Our target was sirohydrochlorin cobaltochelatase from a Nitrospinota bacterium.

Target sequence: MSGLEKQLEFLDETPEDQVKTAVLLIGHGSRAQNANDALFRVVDHFQKAWPHRILKAAFLEISYPSIPEGIDLCVGEGSERIIVIPYFLFRGNHVAVDLPVFIKEGRRKYPDIDVILGPHLGFHPKMIEIVDERIQQVLDTLKYEENALP

Starting minibinder: GLSLQDQKELLEDMMIITQADMAEQREEIEELAASGEDPEKLAEMQEDLRMMEQGYAMLQAAYQAVMARIAAQ

Backbone model:
């Protein structure tokens, strides 16, 4: 089971009070449409794994839907909790500054909705650990097959 | 769980997203550097770009590992 699946299973399988929960993945937004399309494909991929979960994408800049629009979409589907997850590799000013502002505005607009900023899915420390493990598995296989070192 | 093909597609999409982010960051760095304004912000943006490049290299390594596993099937 991959680390990405484990993160999504955690979010999907542990509702303590049966609260209807959406996951909102956040991209930067780009004039390069293929990058925006890639985020929607990521959402579609996770939606196949969890067909009954509310999963949406939104963008910090430029592209539809914006973060406020993405929150509106989640609320419109009946969400009582929205877990907002930045889907980019690093933290930077967007995570430290911009996202908290949008989270506060969402909470103000929908005081009965629990809007939560979650951890990164992109360059998360657990992702690095999983990537390292997979690289070592390949290197061990190649070393065994080649018998190349003394 | 996620199949090797699913892992491949997720990594491809992550690389596409990261490449677009890096390209935009490089443009903004170039513009700020040419203006000579706000050297502290410029240094922050350059450090963010280095972190993106490091993360992208790790994505490429993971992608190659998944591709090797697929080829071994």
């Amino acid at each position: 089971m991959s680390g990405l699946e484990k993160q999504l299973e955690f979010l999907d399988e542990t509702p303590e009070d049966q609260v209807k929960t959406a996951v909102l993945l956040i991209g930067h937004g780009s004039r390069a449409q293929n990058a925006n399309d890639a985020l929607f494909r990521v959402v579609d991929h996770f939606q196949k794994a969890w067909p009954h979960r509310i999963l949406k994408a939104a963008f910090l800049e430029i592209s539809y839907p914006s973060i406020p629009e993405g929150i509106d979409l989640c609320v419109g589907e009946g969400s009582e909790r929205i877990i907002v997850i930045p889907y980019f590799l690093f933290r930077g000013n967007h995570v430290a500054v911009d996202l908290p502002v949008f989270i506060k505005e969402g909470r103000r607009k929908y005081p009965d909705i629990d809007v939560i900023l979650g951890p990164h899915l992109g360059f998360h420390p657990k992702m690095i650990e999983i990537v390292d493990e997979r690289i070592q598995q390949v290197l061990d296989t190649l070393k065994y097959e080649e018998n190349a070192l003394p | 769980g996620l199949s090797l093909q699913d892992q491949k597609e997720l990594l491809e999409d992550m690389m596409i997203i990261t490449q677009a982010d890096m390209a935009e960051q490089r443009e903004e760095i170039e513009e700020l550097a040419a203006s000579g304004e706000d050297p502290e912000k410029l240094a922050e943006m350059q450090e963010d770009l280095r972190m993106m490049e490091q993360g992208y290299a790790m994505l490429q390594a993971a992608y190659q590992a998944v591709m090797a596993r697929i080829a071994a099937q």

All structures and outcomes here were computed, not measured in an experiment.

## Round 1: L2M and M51E

The predicted effect of L2M and M51E on binding, judged against the starting design, was an improvement. The binder's loop residue 2 grazed target H45 before and after. On helix 2, E51 brushed target F123, where M51 had made no steady contact, while binder M14 lost its packing on target Y87. Those contacts hardly explained the gain, but this design became the current lead.

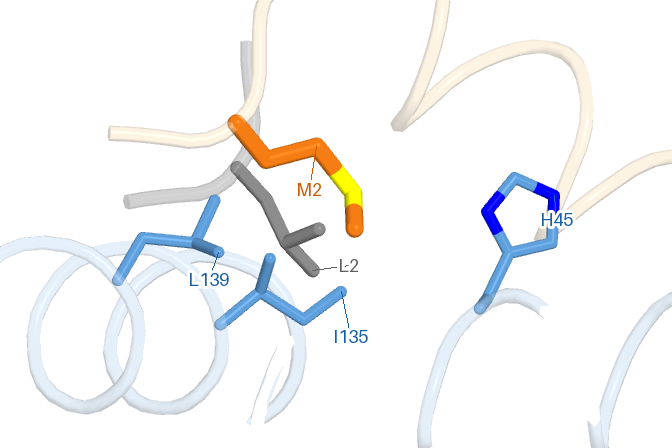
L2M near target H45, I135 and L139, with the old binder laid onto the new pose, the old side chain gray, the new one orange and target residues blue. Here and below, any dashes link polar atoms that lie close in one sampled model; some don't hold up in repeat predictions, and the text doesn't count them.

## Round 2: Q7L, D13E, I16M and E44D

Here's the takeaway for Q7L, D13E, I16M and E44D: predicted binding deteriorated. On the binder's helix 1, E13 kept the salt bridge to target R41, and position 7 stayed out of contact. Binder M16 held target N34 and A38 but lost A35, and the shorter D44 no longer brushed target N93. Either small loss may have mattered, and the lead stood.

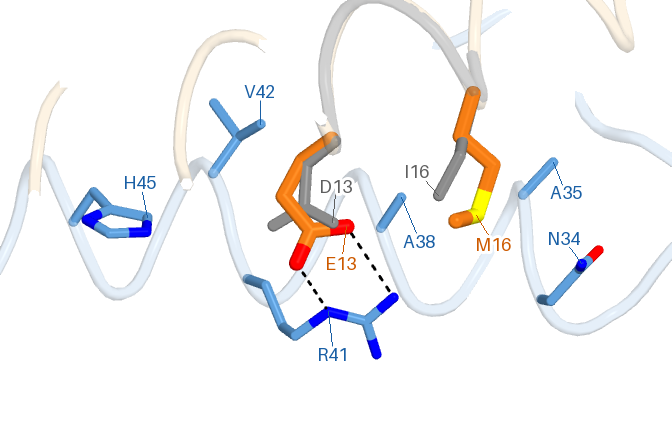
D13E and I16M beside target N34, A35, A38 and R41.

## Round 3: I16A and D21E

I16A and D21E in the binder: likely a far poorer binder than the current lead. I16 had rested on target N34, A35 and A38, while D21 had only skimmed target H28 and F88. The mutant could not be placed reliably, so we can only infer that alanine was too small to cover that patch.

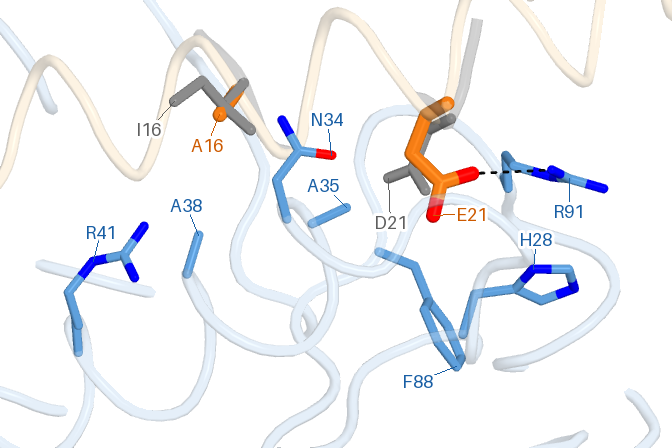
I16A and D21E with target H28, N34, A35, A38 and F88.

## Round 4: D13H and I16D

The modelled effect of D13H and I16D on binding, against the current lead, was a large reduction. No dependable pose emerged. Histidine lacked the negative charge that had paired binder D13 with target R41, and aspartate put a charge where isoleucine had covered target A35 and A38. Either could have been costly.

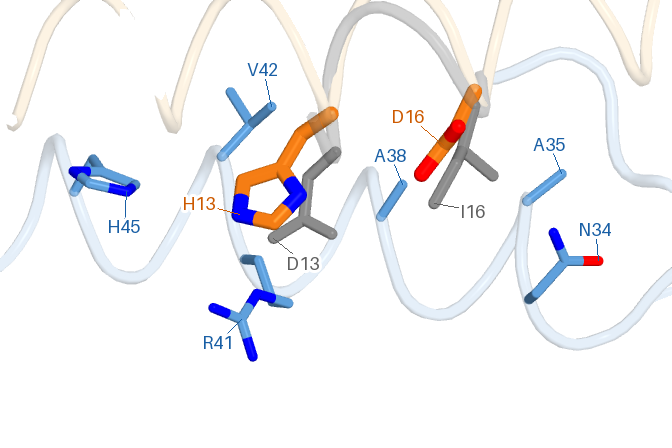
D13H and I16D alongside target A35, A38, R41 and H45.

## Round 5: I16K and T18M

The takeaway for I16K and T18M: computed binding deteriorated sharply. Again the binder had no trustworthy placement. Its T18 had made only glancing contact with target L89 and F123, so the likelier culprit was the charged lysine replacing nonpolar I16, though neither mutation was tested alone.

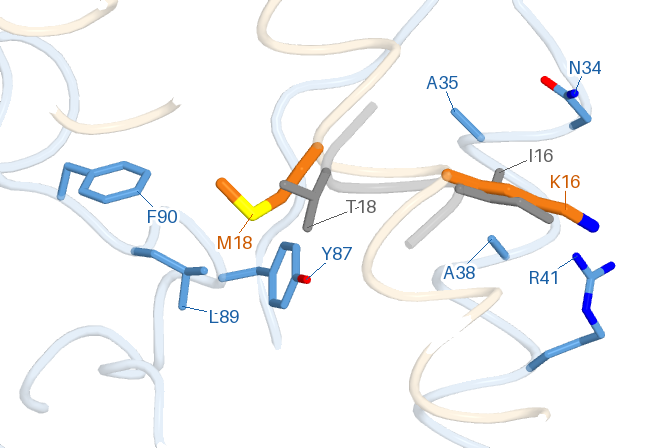
I16K and T18M with target N34, A35, A38, Y87 and L89.

## Round 6: L10F and D13N

L10F and D13N gave what was likely a much poorer binder than the current lead. Binder L10 had nestled against target V42 and H45, where a phenyl ring may have been too bulky. Asparagine kept the size of binder D13 but not its charge for target R41. The pose was too uncertain to check either idea.

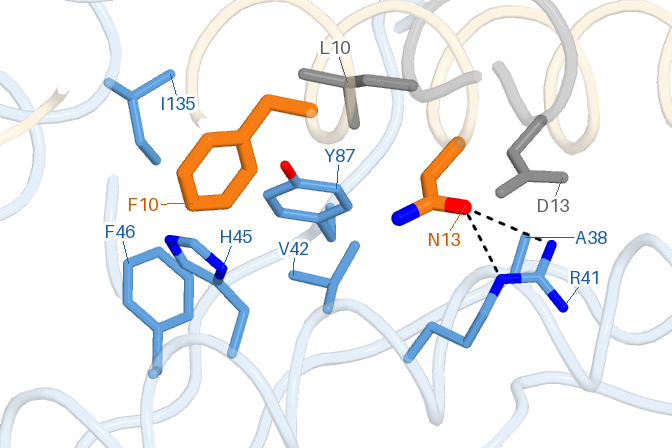
L10F and D13N near target R41, V42, H45 and F46.

## Round 7: M2Y, D13Y, E51W and A62M

The expected effect of M2Y, D13Y, E51W and A62M on binding was a steep drop from the current lead. In a shifted pose, binder W51 and M62 gained packing on target F123 and V131 respectively, and Y2 grazed target E5 and H45. Binder Y13 lay against target A38, R41 and H45, but the salt bridge was gone, a loss that perhaps outweighed the added packing.

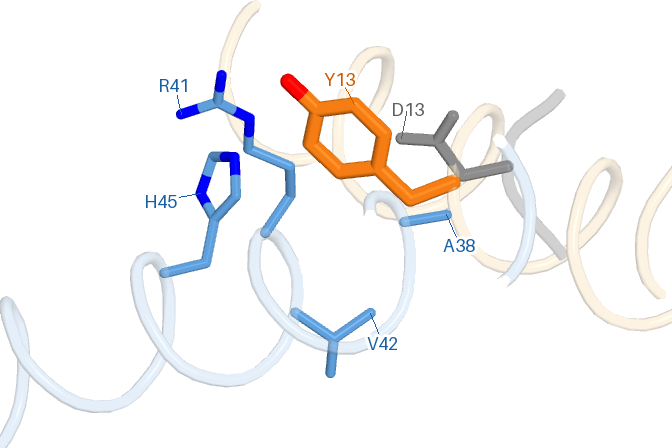
D13Y beside target A38, R41, V42 and H45.

## Round 8: Q7I and T18D

Here's the takeaway for Q7I and T18D: predicted binding improved. Binder I7 found a hydrophobic partner in target I135, where glutamine had made no steady contact. Position 18 traded light touches on target L89 and F123 for one on Y87.

As the pose moved, binder D13 gained a hydrogen bond to target H45, and binder M14 and M58 settled onto target Y87 and F123 respectively. The benefit may have come from this broader reseating. Both mutations were carried forward.

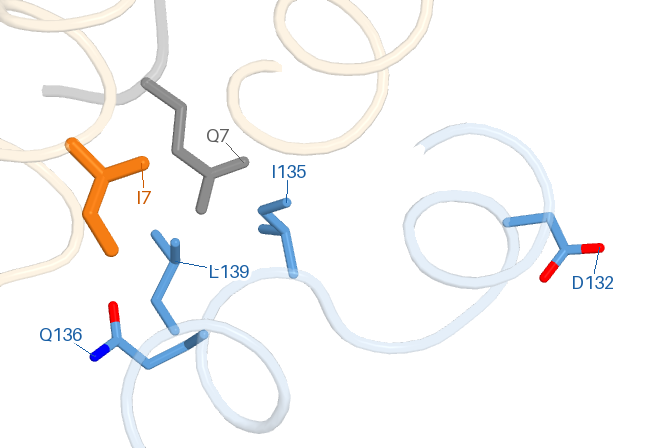
Q7I near target D132, I135, Q136 and L139.

## Round 9: M14L, E24D, G55K and I70L

M14L, E24D, G55K and I70L in the binder: likely a better binder than the current lead. L14 kept target Y87 and exchanged F123 for V42, while binder D18 also came to rest on Y87. Binder K55 lay against target L89, plausibly through its hydrocarbon stem, where glycine had only skimmed target F123.

Binder D24 kept a hydrogen bond to target S30 but lost the one to H28, and position 70 stayed out of contact. Better nonpolar fit was a reasonable explanation, though no single mutation could be credited. All four joined the lead.

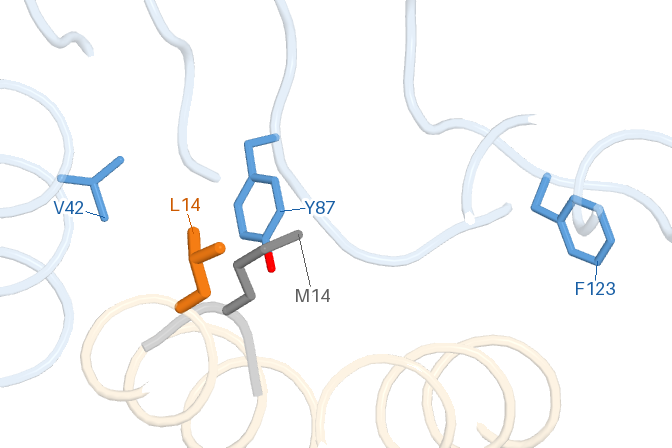
M14L with target V42, Y87 and F123.

## Round 10: M22F and D24A

The computed effect of M22F and D24A on binding, judged against this new lead, was a large reduction. Binder F22 pressed on target L89 and F90, where methionine had just brushed L89, but alanine gave up the hydrogen bond to target S30. The pose shifted, breaking binder D13's hydrogen bond to target H45 and pulling binder M58 off target I128. Extra aromatic packing apparently could not compensate.

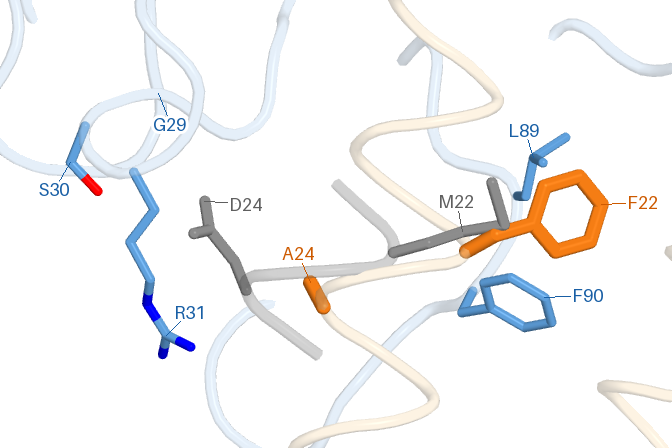
M22F and D24A near target S30, L89 and F90.

## Round 11: E9P and E44V

For E9P and E44V, the takeaway was that modelled binding deteriorated. Binder P9 sat more closely on target H45 than glutamate had, and V44 lost faint contacts with target R91 and N93. The binder moved and gained some contacts, but its D13 and D18 lost their hydrogen bonds to target H45 and Y87. Proline may also have strained helix 1.

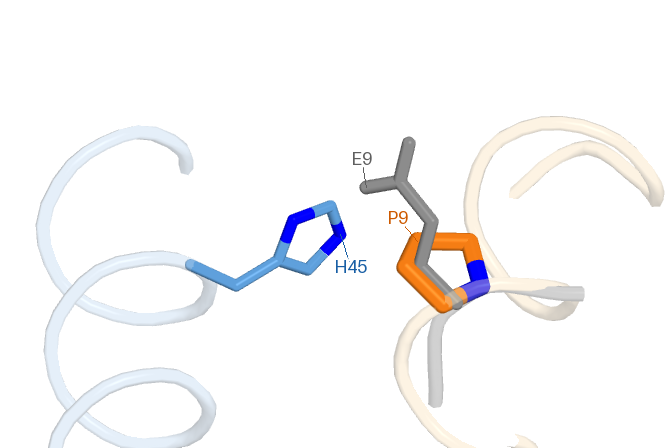
E9P beside target H45, with the old binder laid onto the new pose.

## Round 12: E9L and E47F

E9L and E47F in the binder: likely on par with the current lead, which stayed in place. Although the pose shifted, position 9 still only grazed target H45, and position 47 still had no steady partner. Hydrophobic side chains seemed to offer little at these peripheral sites.

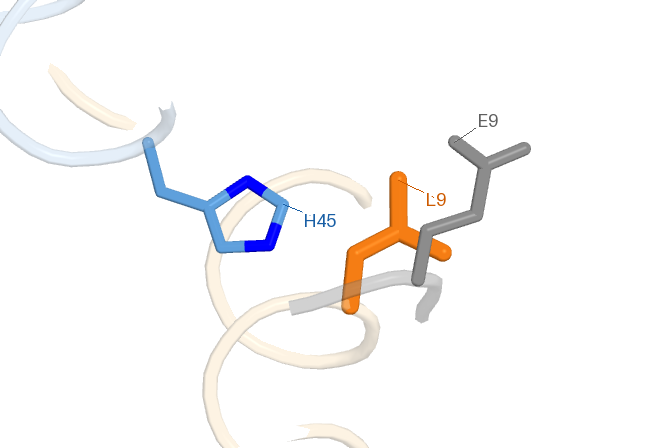
E9L next to target H45.

## Round 13: M2L, I7L, D18V and D48E

The predicted effect of M2L, I7L, D18V and D48E on binding, against the current lead, was a reduction. In the altered pose, binder L2 still skimmed target H45 and A49, and L7 reached target I128 as binder M58 left it. Valine could not keep D18's hydrogen bond to target Y87. Binder E48 lost D48's packing on target F90 and R91 and its salt bridge to R91, suggesting that charge alone was not enough there.

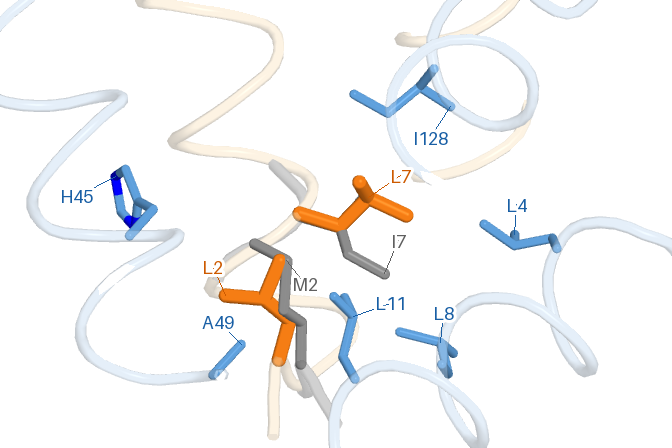
M2L and I7L near target H45, A49 and I128, with the old binder laid onto the new pose.

## Round 14: L10E, I17V, D48I and M52F

Here's the takeaway for L10E, I17V, D48I and M52F: expected binding deteriorated badly. No reliable complex emerged, leaving several suspects. Glutamate put a charge where binder L10 had covered target V42, H45 and F46, and valine shortened the side chain facing target A38, L39 and Y87. Isoleucine could not pair with target R91, and phenylalanine added bulk where binder M52 had met target L89.

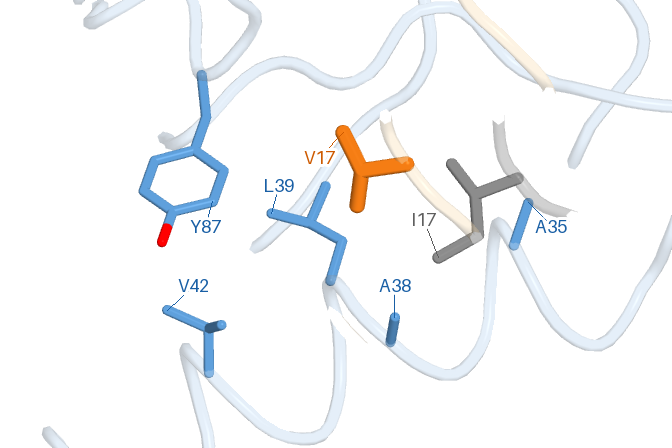
I17V among target A35, A38, L39, V42 and Y87.

## Round 15: I7L, I17L, E51M and K55Y

I7L, I17L, E51M and K55Y made what was likely a far poorer binder than the current lead. Yet packing spread: binder L17 added target A35 and F88, M51 settled on target F123 and P125, and Y55 left target L89 for F88 and F123. Binder L7 merely brushed target I135. The shifted pose cost binder D18 its hydrogen bond and packing with target Y87, which may have mattered more.

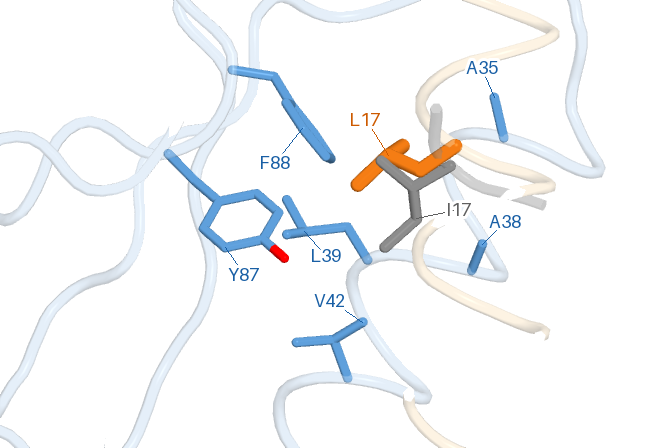
I17L among target A35, A38, L39, Y87 and F88.

## Round 16: S3T and L14N

The modelled effect of S3T and L14N on binding was a large reduction from the current lead. The binder's loop position 3 made no steady contact either way. N14 hydrogen-bonded to target Y87 but lost leucine's contact with target V42. As the pose moved, binder D13 and D18 lost their hydrogen bonds to target H45 and Y87. A polar amide probably suited this greasy spot poorly.

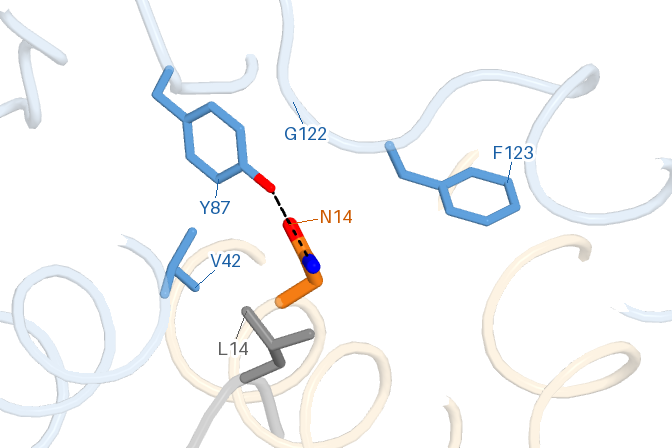
L14N with target V42, Y87 and F123.

## Round 17: M2L and A20Q

The takeaway for M2L and A20Q: predicted binding held steady, and the lead was unchanged. Both positions had touched the target only lightly. Now binder L2 lay against target K48 and V131, with a backbone hydrogen bond to R134, and binder Q20 met target A32 and A35. But the shifted pose took binder L10 off target F46 and binder M58 off target I128, perhaps cancelling those gains.

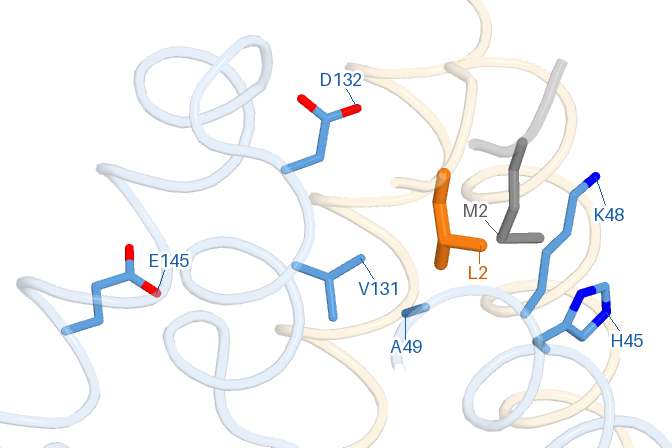
M2L near target H45, K48, A49 and V131.

## What the predictions favored

The best design came from round 9 and was predicted to bind far better than the start. It carried L2M, Q7I, M14L, T18D, E24D, M51E, G55K and I70L.

Final sequence: GMSLQDIKELLEDLMIIDQADMADQREEIEELAASGEDPEKLAEMQEDLREMEQKYAMLQAAYQAVMARLAAQ

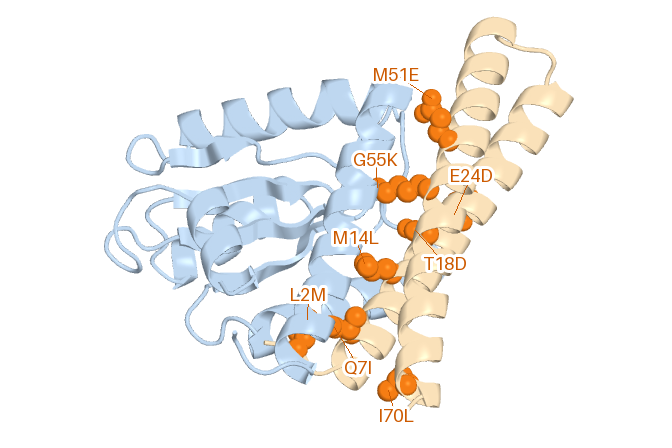
The final complex, with the target pale blue, the binder pale orange and side chains that differ from the start as orange spheres.

So what did this target want? The predictions favored an aliphatic stripe on the binder's helix 1: L10, L14, I16 and I17, covering the target helix from N34 to F46 as well as Y87. Aspartates flanked that stripe, with binder D13 engaging target R41 and H45, D18 engaging target Y87, and D24 engaging target S30. On helix 2, binder D48 paired with target R91 beside F90, while long, flexible side chains supplied packing: M52 and K55 on target L89, and M58 on target I128.

The predictions disfavored designs that put polar or charged residues in the stripe, resized its isoleucines, placed proline in helix 1 or replaced those aspartates, even when packing grew elsewhere. Mutations always came in groups, so these preferences remained inferences, but extra hydrophobic contact repeatedly failed to rescue designs that had lost these polar anchors.